Biochemist: This site on the bacterial small ribosomal subunit protein bS16 mixes arginines with tyrosines, prolines and threonines. How does a binder cover the nonpolar surface without stranding charged and polar groups away from water?

The target sequence is: MIKLRLRRMGKKRQPHYRIVAAEARWPRDGRFIEVIGYYNPRTDPYTLEVNVERARWWLEHGAQPTDTVRALLVRAGVLPPRQQNEAKRETAETAQPEA

The starting 84-residue minibinder is: GEEELEKEAEERRDDIESFLKDPILNKYVELIEAKFKEVVEKNGVEEEGTIEETLGNMNYDAADEFFDFVMAKVAEAKFEKEQQ

Here is the predicted structure of the unmutated complex.
Amino acid sequence: MIKLRLRRMGKKRQPHYRIVAAEARWPRDGRFIEVIGYYNPRTDPYTLEVNVERARWWLEHGAQPTDTVRALLVRAGVLPPRQQNEAKRETAETAQPEA
Amino acid sequence: GEEELEKEAEERRDDIESFLKDPILNKYVELIEAKFKEVVEKNGVEEEGTIEETLGNMNYDAADEFFDFVMAKVAEAKFEKEQQ
Repeated sequence: MIKLRLRRMGKKRQPHYRIVAAEARWPRDGRFIEVIGYYNPRTDPYTLEVNVERARWWLEHGAQPTDTVRALLVRAGVLPPRQQNEAKRETAETAQPEA
Repeated sequence: GEEELEKEAEERRDDIESFLKDPILNKYVELIEAKFKEVVEKNGVEEEGTIEETLGNMNYDAADEFFDFVMAKVAEAKFEKEQQ
């Protein structure tokens, strides 16, 4: 399974992250397939850069973002905000797409 | 191997500890505590008092799962602050 997740960079006490596509089984800070963005939560304001075309391509091809990356991709305009009235509440109705 | 995963786990634990001190997460304290208990139980982590003390017992999988939750809340809180 391909995940879109944070890969740590930087020194101790100065973490910053690349957003990467990688196999879920791989260590987070090891091997990766592609860099699709950058996130530094320690700057004020935070720094967020996303390659929208590559992020969208991975999502369309079944890659699953971690919760953190999903929030970043929503902020970048790649994903819509989670809809609370249609939230991913574990209901059977949302699991059956309408044809 | 395991030695490299332990080093990554240590970095995860350090980052978690650092972000948990940020008051931007105050509104998420109950959710963070609930997630902490879930991760501890799920991964067989020995609980030793505070969250900070228990972090040292988290292996890579536990630390990674808790890290993602904490980081998601940091991001959500920062986006909410930006809209004020």

Structural biologist: It approaches with helices 1 and 4. All structures and effects on binding here come from computational models of the complex, not measurements. Each mutant is compared with the working design, the best binder so far.

Biochemist: What does Phe79→Leu do in binder helix 4?

Structural biologist: It is predicted to be harmful. The phenylalanine ring lies against target Tyr46, Ala71, Leu72 and Arg75, whereas leucine reaches only Arg75. The smaller side chain probably leaves this largely nonpolar patch underfilled.

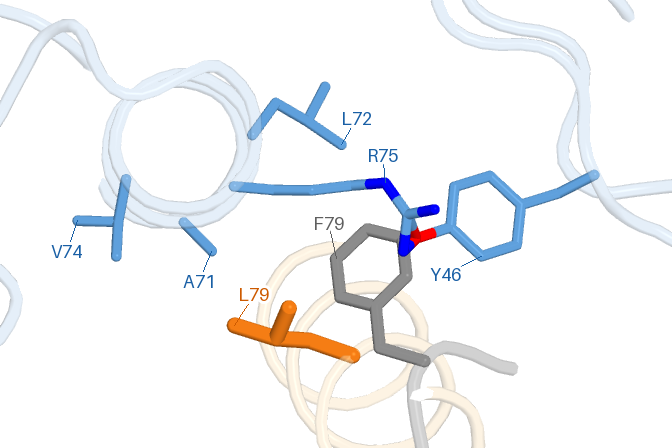
Binder Phe79→Leu, with the old side chain gray, the new one orange, and target residues including Tyr46, Ala71, Leu72 and Arg75 blue. Throughout, dashed lines are the polar contacts of just the one model drawn; a bond that most other predictions lack is treated as absent in the text.

Biochemist: And Met71→Arg, on the same helix?

Structural biologist: That is predicted to be very harmful. Methionine rests against target Tyr17 and Thr68. The mutant cannot be placed reliably, so its contacts are unknown, but burying a charge there is plausibly costly.

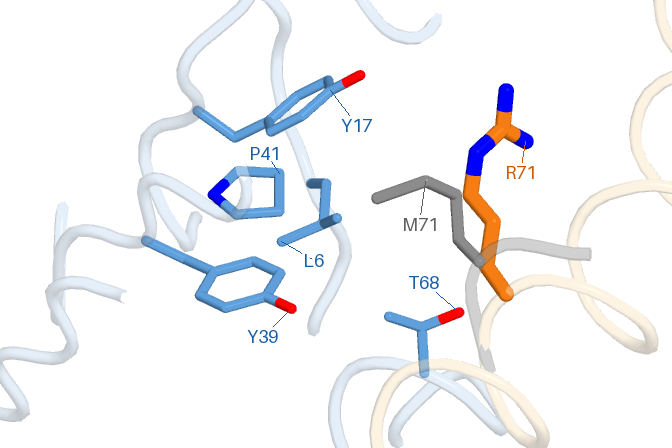
Binder Met71→Arg, laid onto the working design's pose, near target Leu6, Tyr17, Tyr39 and Thr68.

Biochemist: What about Arg12→Tyr in helix 1?

Structural biologist: It comes out harmless in the prediction, but no better, so arginine stays. A salt bridge to target Asp29 gives way to hydrogen bonds with Asp29 and the Arg8 backbone, plus packing against both residues and Arg28. Gains and losses may cancel.

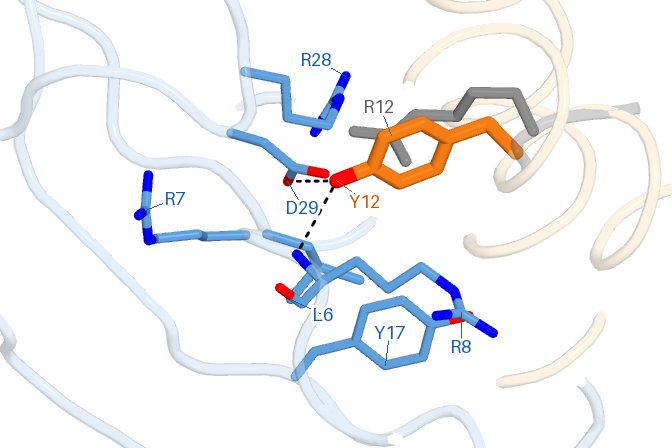
Binder Arg12→Tyr beside target Arg8, Arg28 and Asp29.

Biochemist: How does Ser18→Tyr fare, further along that helix?

Structural biologist: The substitution is predicted to be helpful and enters the working design. Serine only grazes target Arg42, while tyrosine lies against Arg13, Pro15 and Arg42. A broad ring likely suits these loops because proline and arginine both offer surfaces for packing.

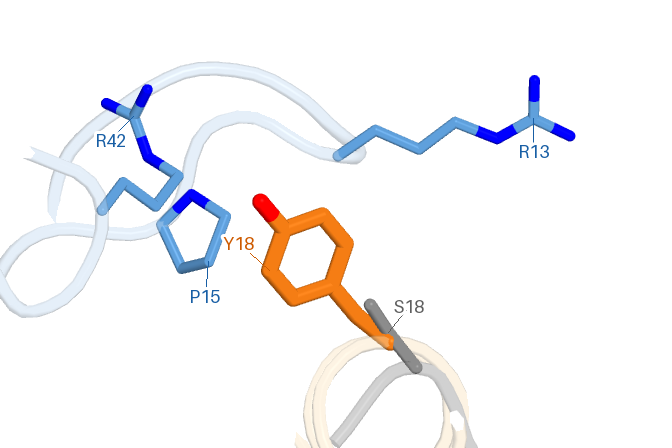
Binder Ser18→Tyr with target Arg13, Pro15 and Arg42.

Biochemist: What happens with Asp15→Gln, a turn earlier?

Structural biologist: A harmful effect is predicted. Glutamine still touches target Arg8 and hydrogen-bonds to Tyr17, but loses aspartate's salt bridge with Arg8. That suggests the negative charge matters beyond hydrogen bonding alone.

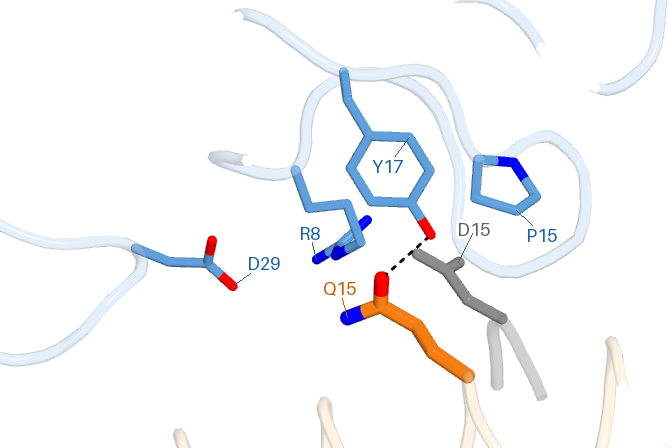
Binder Asp15→Gln near target Arg8, Pro15 and Tyr17.

Biochemist: And next door, Asp14→Glu?

Structural biologist: It is expected to be harmless, with no real gain, and is not kept. Either acid only brushes target Lys12, so the extra methylene appears to have little to offer.

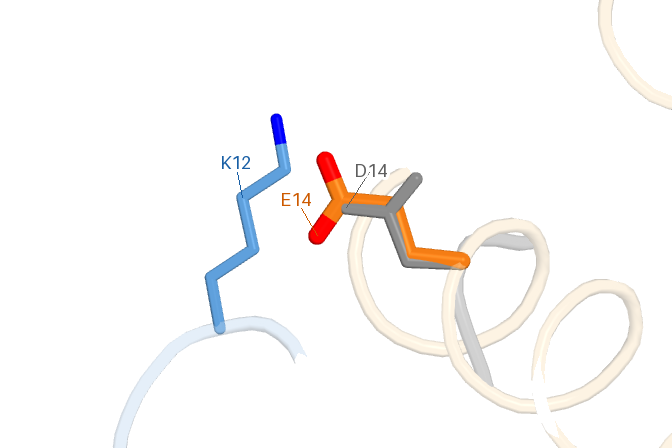
Binder Asp14→Glu beside target Lys12.

Biochemist: What does Asp68→Asn do in helix 4?

Structural biologist: The models rate it harmful. Despite the like charge of nearby target Asp67, aspartate hydrogen-bonds to target Thr66 and Thr68 and to the backbone of Asp67 and Thr68. Asparagine touches Thr66 but retains only the bond from its own backbone to Thr68. Replacing an acceptor oxygen with a donor group probably spoils the network.

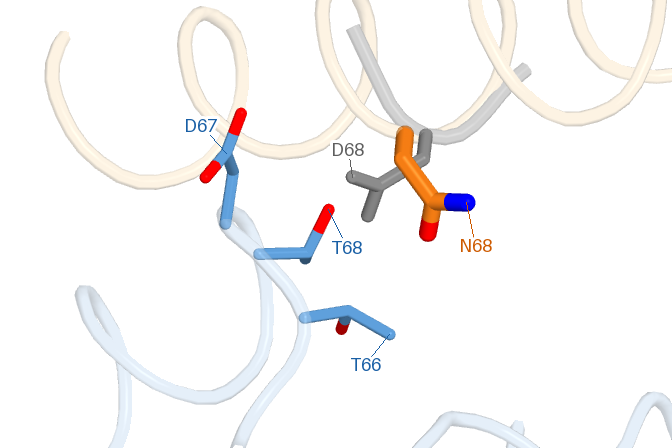
Binder Asp68→Asn with target Thr66, Asp67 and Thr68.

Biochemist: How about Arg12→Leu?

Structural biologist: It is predicted to be harmless, leaving the working design as it is. The salt bridge to target Asp29 disappears, and leucine scarcely reaches Arg28. With tyrosine also tolerated, that bridge seems dispensable.

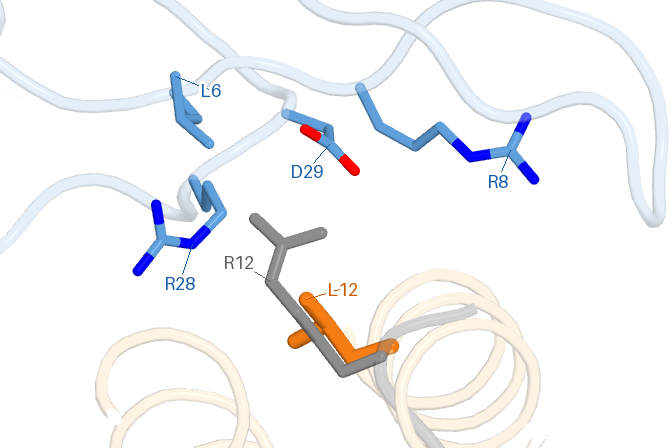
Binder Arg12→Leu near target Arg8, Arg28 and Asp29.

Biochemist: And Ala72→Leu in helix 4?

Structural biologist: That one is predicted to be helpful and is carried forward. Both residues touch target Asp67 and Thr68 and hydrogen-bond to Thr68 through their backbone. Leucine may cover the same surface more fully, though no new contact explains the gain.

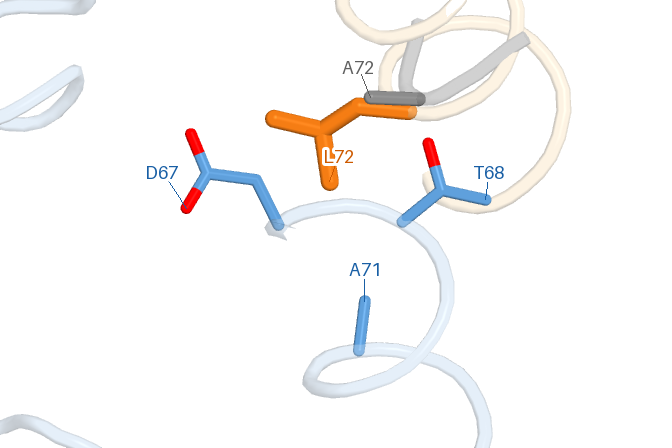
Binder Ala72→Leu beside target Asp67, Thr68 and Ala71.

Biochemist: What comes of Phe79→Gln?

Structural biologist: The predicted effect is harmful. Glutamine touches target Tyr46 and hydrogen-bonds to it, but abandons target Ala71, Leu72 and Arg75. Binder Glu82 also loses its own bond to Tyr46. A polar contact apparently cannot replace the ring's broad coverage.

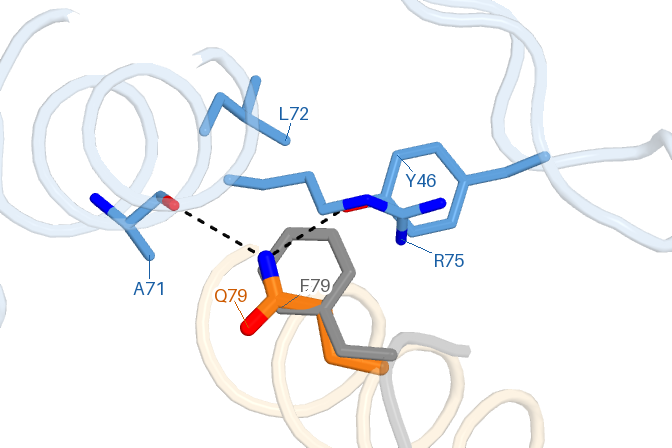
Binder Phe79→Gln with target Tyr46, Ala71, Leu72 and Arg75.

Biochemist: What about Asp15→Ile?

Structural biologist: It is predicted to be very harmful. Isoleucine leans on target Pro15, but makes neither the salt bridge to Arg8 nor the hydrogen bond to Tyr17, and the binder shifts position. Losing both polar links may explain why it costs more than glutamine, which keeps one.

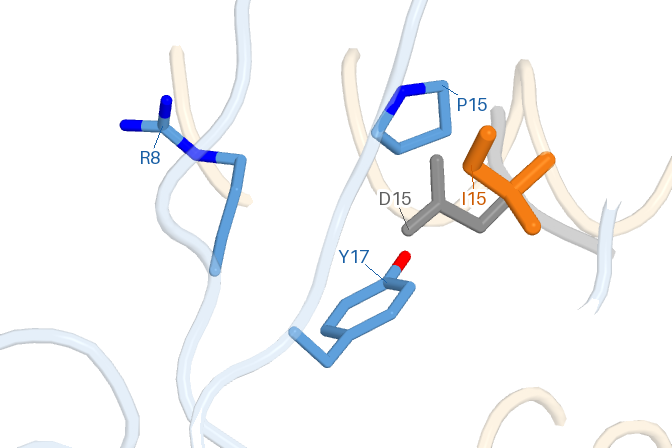
Binder Asp15→Ile near target Arg8, Pro15 and Tyr17.

Biochemist: And Gln83→Asp, near the binder's C-terminus?

Structural biologist: The models find it helpful, so it joins Tyr18 and Leu72 in the working design. Glutamine hardly meets target Arg75, whereas aspartate forms a salt bridge with it. Binder Glu82 already pairs with that arginine, whose broad cationic group can plausibly satisfy both acids.

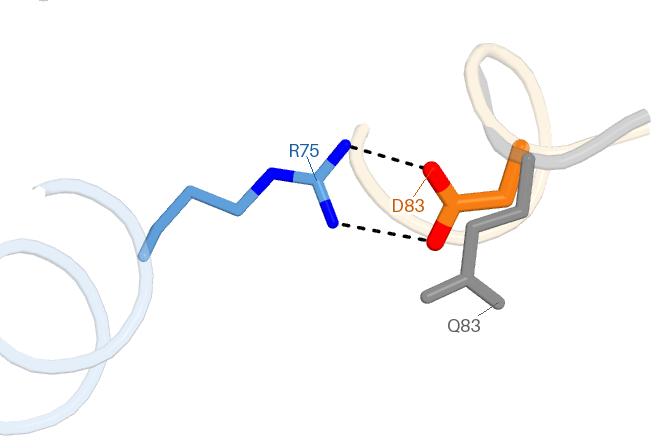
Binder Gln83→Asp beside target Arg75.

Biochemist: How does Phe67→Leu fare in helix 4?

Structural biologist: It is expected to be harmful. Phenylalanine sits against Tyr17 on a target strand, while leucine finds no lasting partner. Binder Asp15 also loses its hydrogen bond to that tyrosine, so the ring may support neighbouring interactions as well as supply reach.

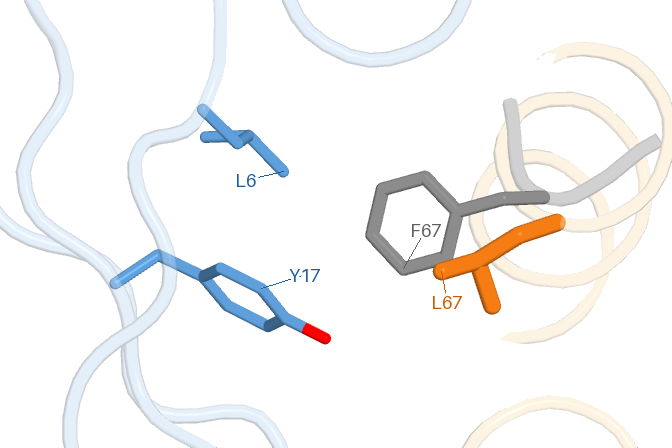
Binder Phe67→Leu with target Leu6 and Tyr17.

Biochemist: What does Tyr18→Asn do?

Structural biologist: A strongly harmful effect is predicted. The ring's packing against target Arg13, Pro15 and Arg42 dwindles to glancing contact with the arginines. Like serine, asparagine seems too small to span these loops.

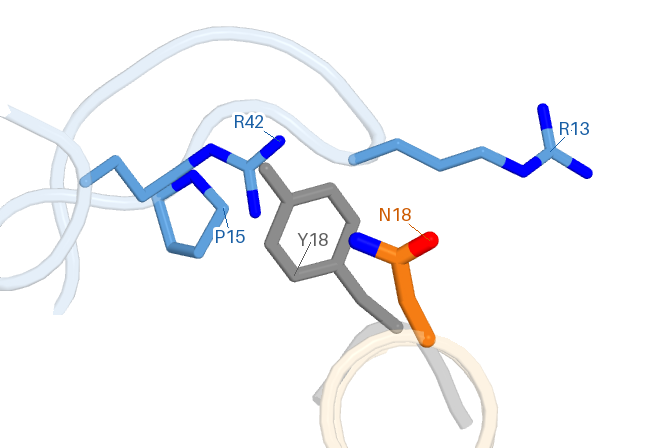
Binder Tyr18→Asn near target Arg13, Pro15 and Arg42.

Biochemist: And Lys78→Trp in helix 4?

Structural biologist: It is predicted to be very harmful. Lysine hydrogen-bonds to the backbone of target Pro41 and lies along Tyr46. Tryptophan does both and also touches target Thr43 and Asp44, so these contacts do not explain the result. Its bulk, or the loss of positive charge near Asp44, might be responsible.

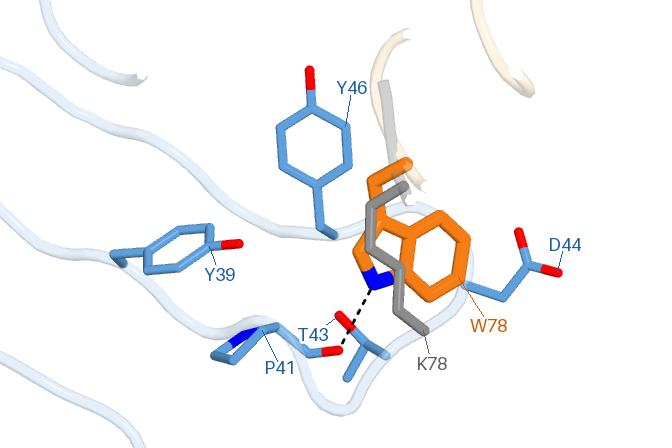
Binder Lys78→Trp beside target Pro41, Thr43, Asp44 and Tyr46.

Biochemist: What happens with Met71→Leu?

Structural biologist: The computed effect is harmful. Leucine keeps methionine's partners, target Tyr17 and Thr68, although binder Asp15 loses its hydrogen bond to Tyr17. A branched side chain may fit less comfortably than a flexible, unbranched one.

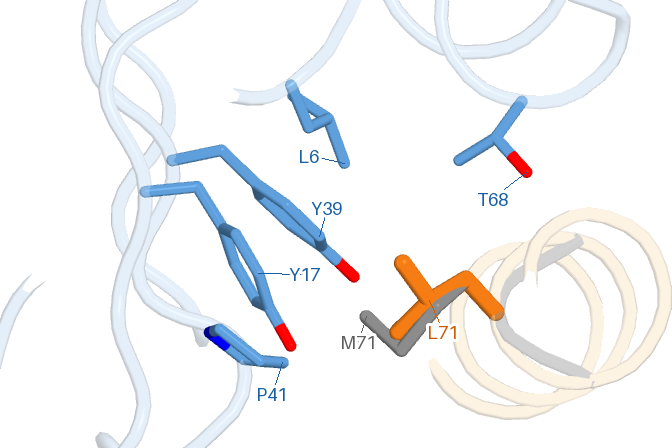
Binder Met71→Leu with target Leu6, Tyr17, Tyr39 and Thr68.

Biochemist: How about Asp68→Tyr?

Structural biologist: That is predicted to be severely harmful. Tyrosine touches target Leu6 and Thr66 and hydrogen-bonds to the Leu6 backbone, but gives up aspartate's side-chain bonds to Thr66, Asp67 and Thr68. Together with the asparagine mutant, this points to a need for a compact carboxylate.

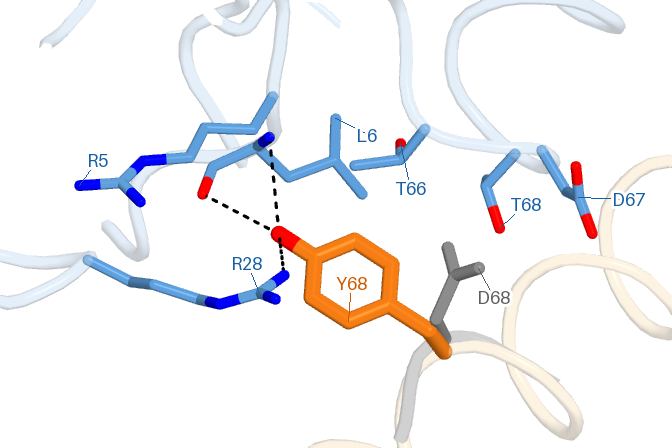
Binder Asp68→Tyr near target Leu6, Thr66, Asp67 and Thr68.

Biochemist: And the binder's Leu72→Asn?

Structural biologist: It looks harmless in the models, with no advantage, so leucine stays. Asparagine keeps the contacts with target Thr68 and exchanges packing against Asp67 for a hydrogen bond to its backbone. Extending beyond alanine may therefore matter more here than being hydrophobic.

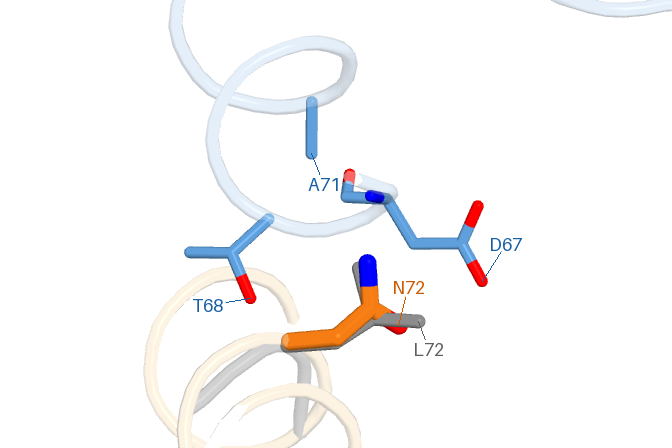
Binder Leu72→Asn beside target Asp67, Thr68 and Ala71.

Biochemist: What does Met71→Ile do?

Structural biologist: It is predicted to be harmful. Isoleucine keeps target Thr68 but trades Tyr17 for Leu6 and Tyr39, while binder Asp68 loses hydrogen bonds to target Thr66 and the Asp67 backbone. As with leucine, branching seems to unsettle nearby polar contacts.

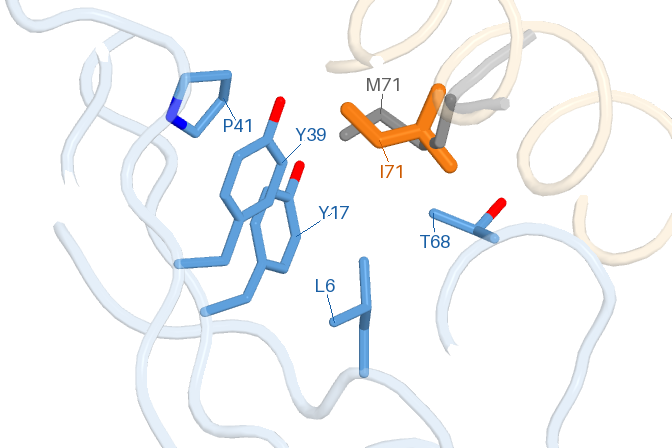
Binder Met71→Ile with target Leu6, Tyr17, Tyr39 and Thr68.

Biochemist: Which design ranks best overall?

Structural biologist: The one combining Ser18→Tyr, Ala72→Leu and Gln83→Asp. It is predicted to be far better than the start, and its interface is modelled with confidence.

Its sequence is: GEEELEKEAEERRDDIEYFLKDPILNKYVELIEAKFKEVVEKNGVEEEGTIEETLGNMNYDAADEFFDFVMLKVAEAKFEKEDQ

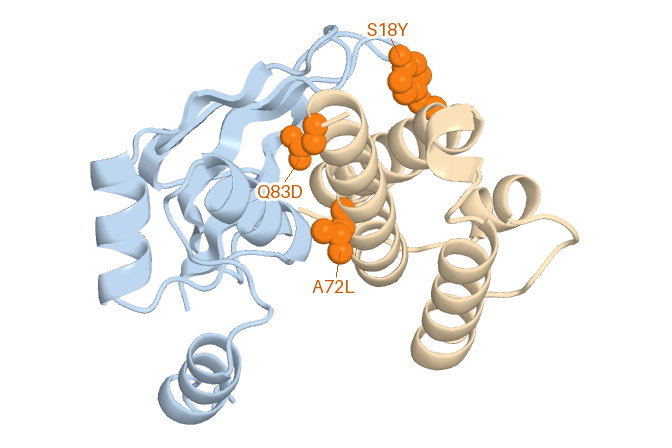
The whole final complex, with the target pale blue, the binder pale orange and side chains that differ from the start as orange spheres.

Biochemist: So what does this target want from a binder?

Structural biologist: The predictions favor aromatic rings at three binder positions: Tyr18 against target Arg13, Pro15 and Arg42, Phe67 against target Tyr17, and Phe79 across the patch between target Tyr46 and Arg75. They also favor short acids with specific partners: binder Asp15 for target Arg8 and Tyr17, binder Asp68 for the target's Thr66 to Thr68 stretch, and binder Asp83 for target Arg75. Flexible Met71 and Lys78 are preferred in the binder over the replacements considered. Its position 72 accepts leucine or asparagine, while positions 12 and 14 appear tolerant.

The models argue against shrinking the rings, removing the charge at binder position 15 or 68, putting arginine or a branched residue at 71, or placing tryptophan at 78. They favor side chains whose shape and charge match the local surface over those that simply touch more of it.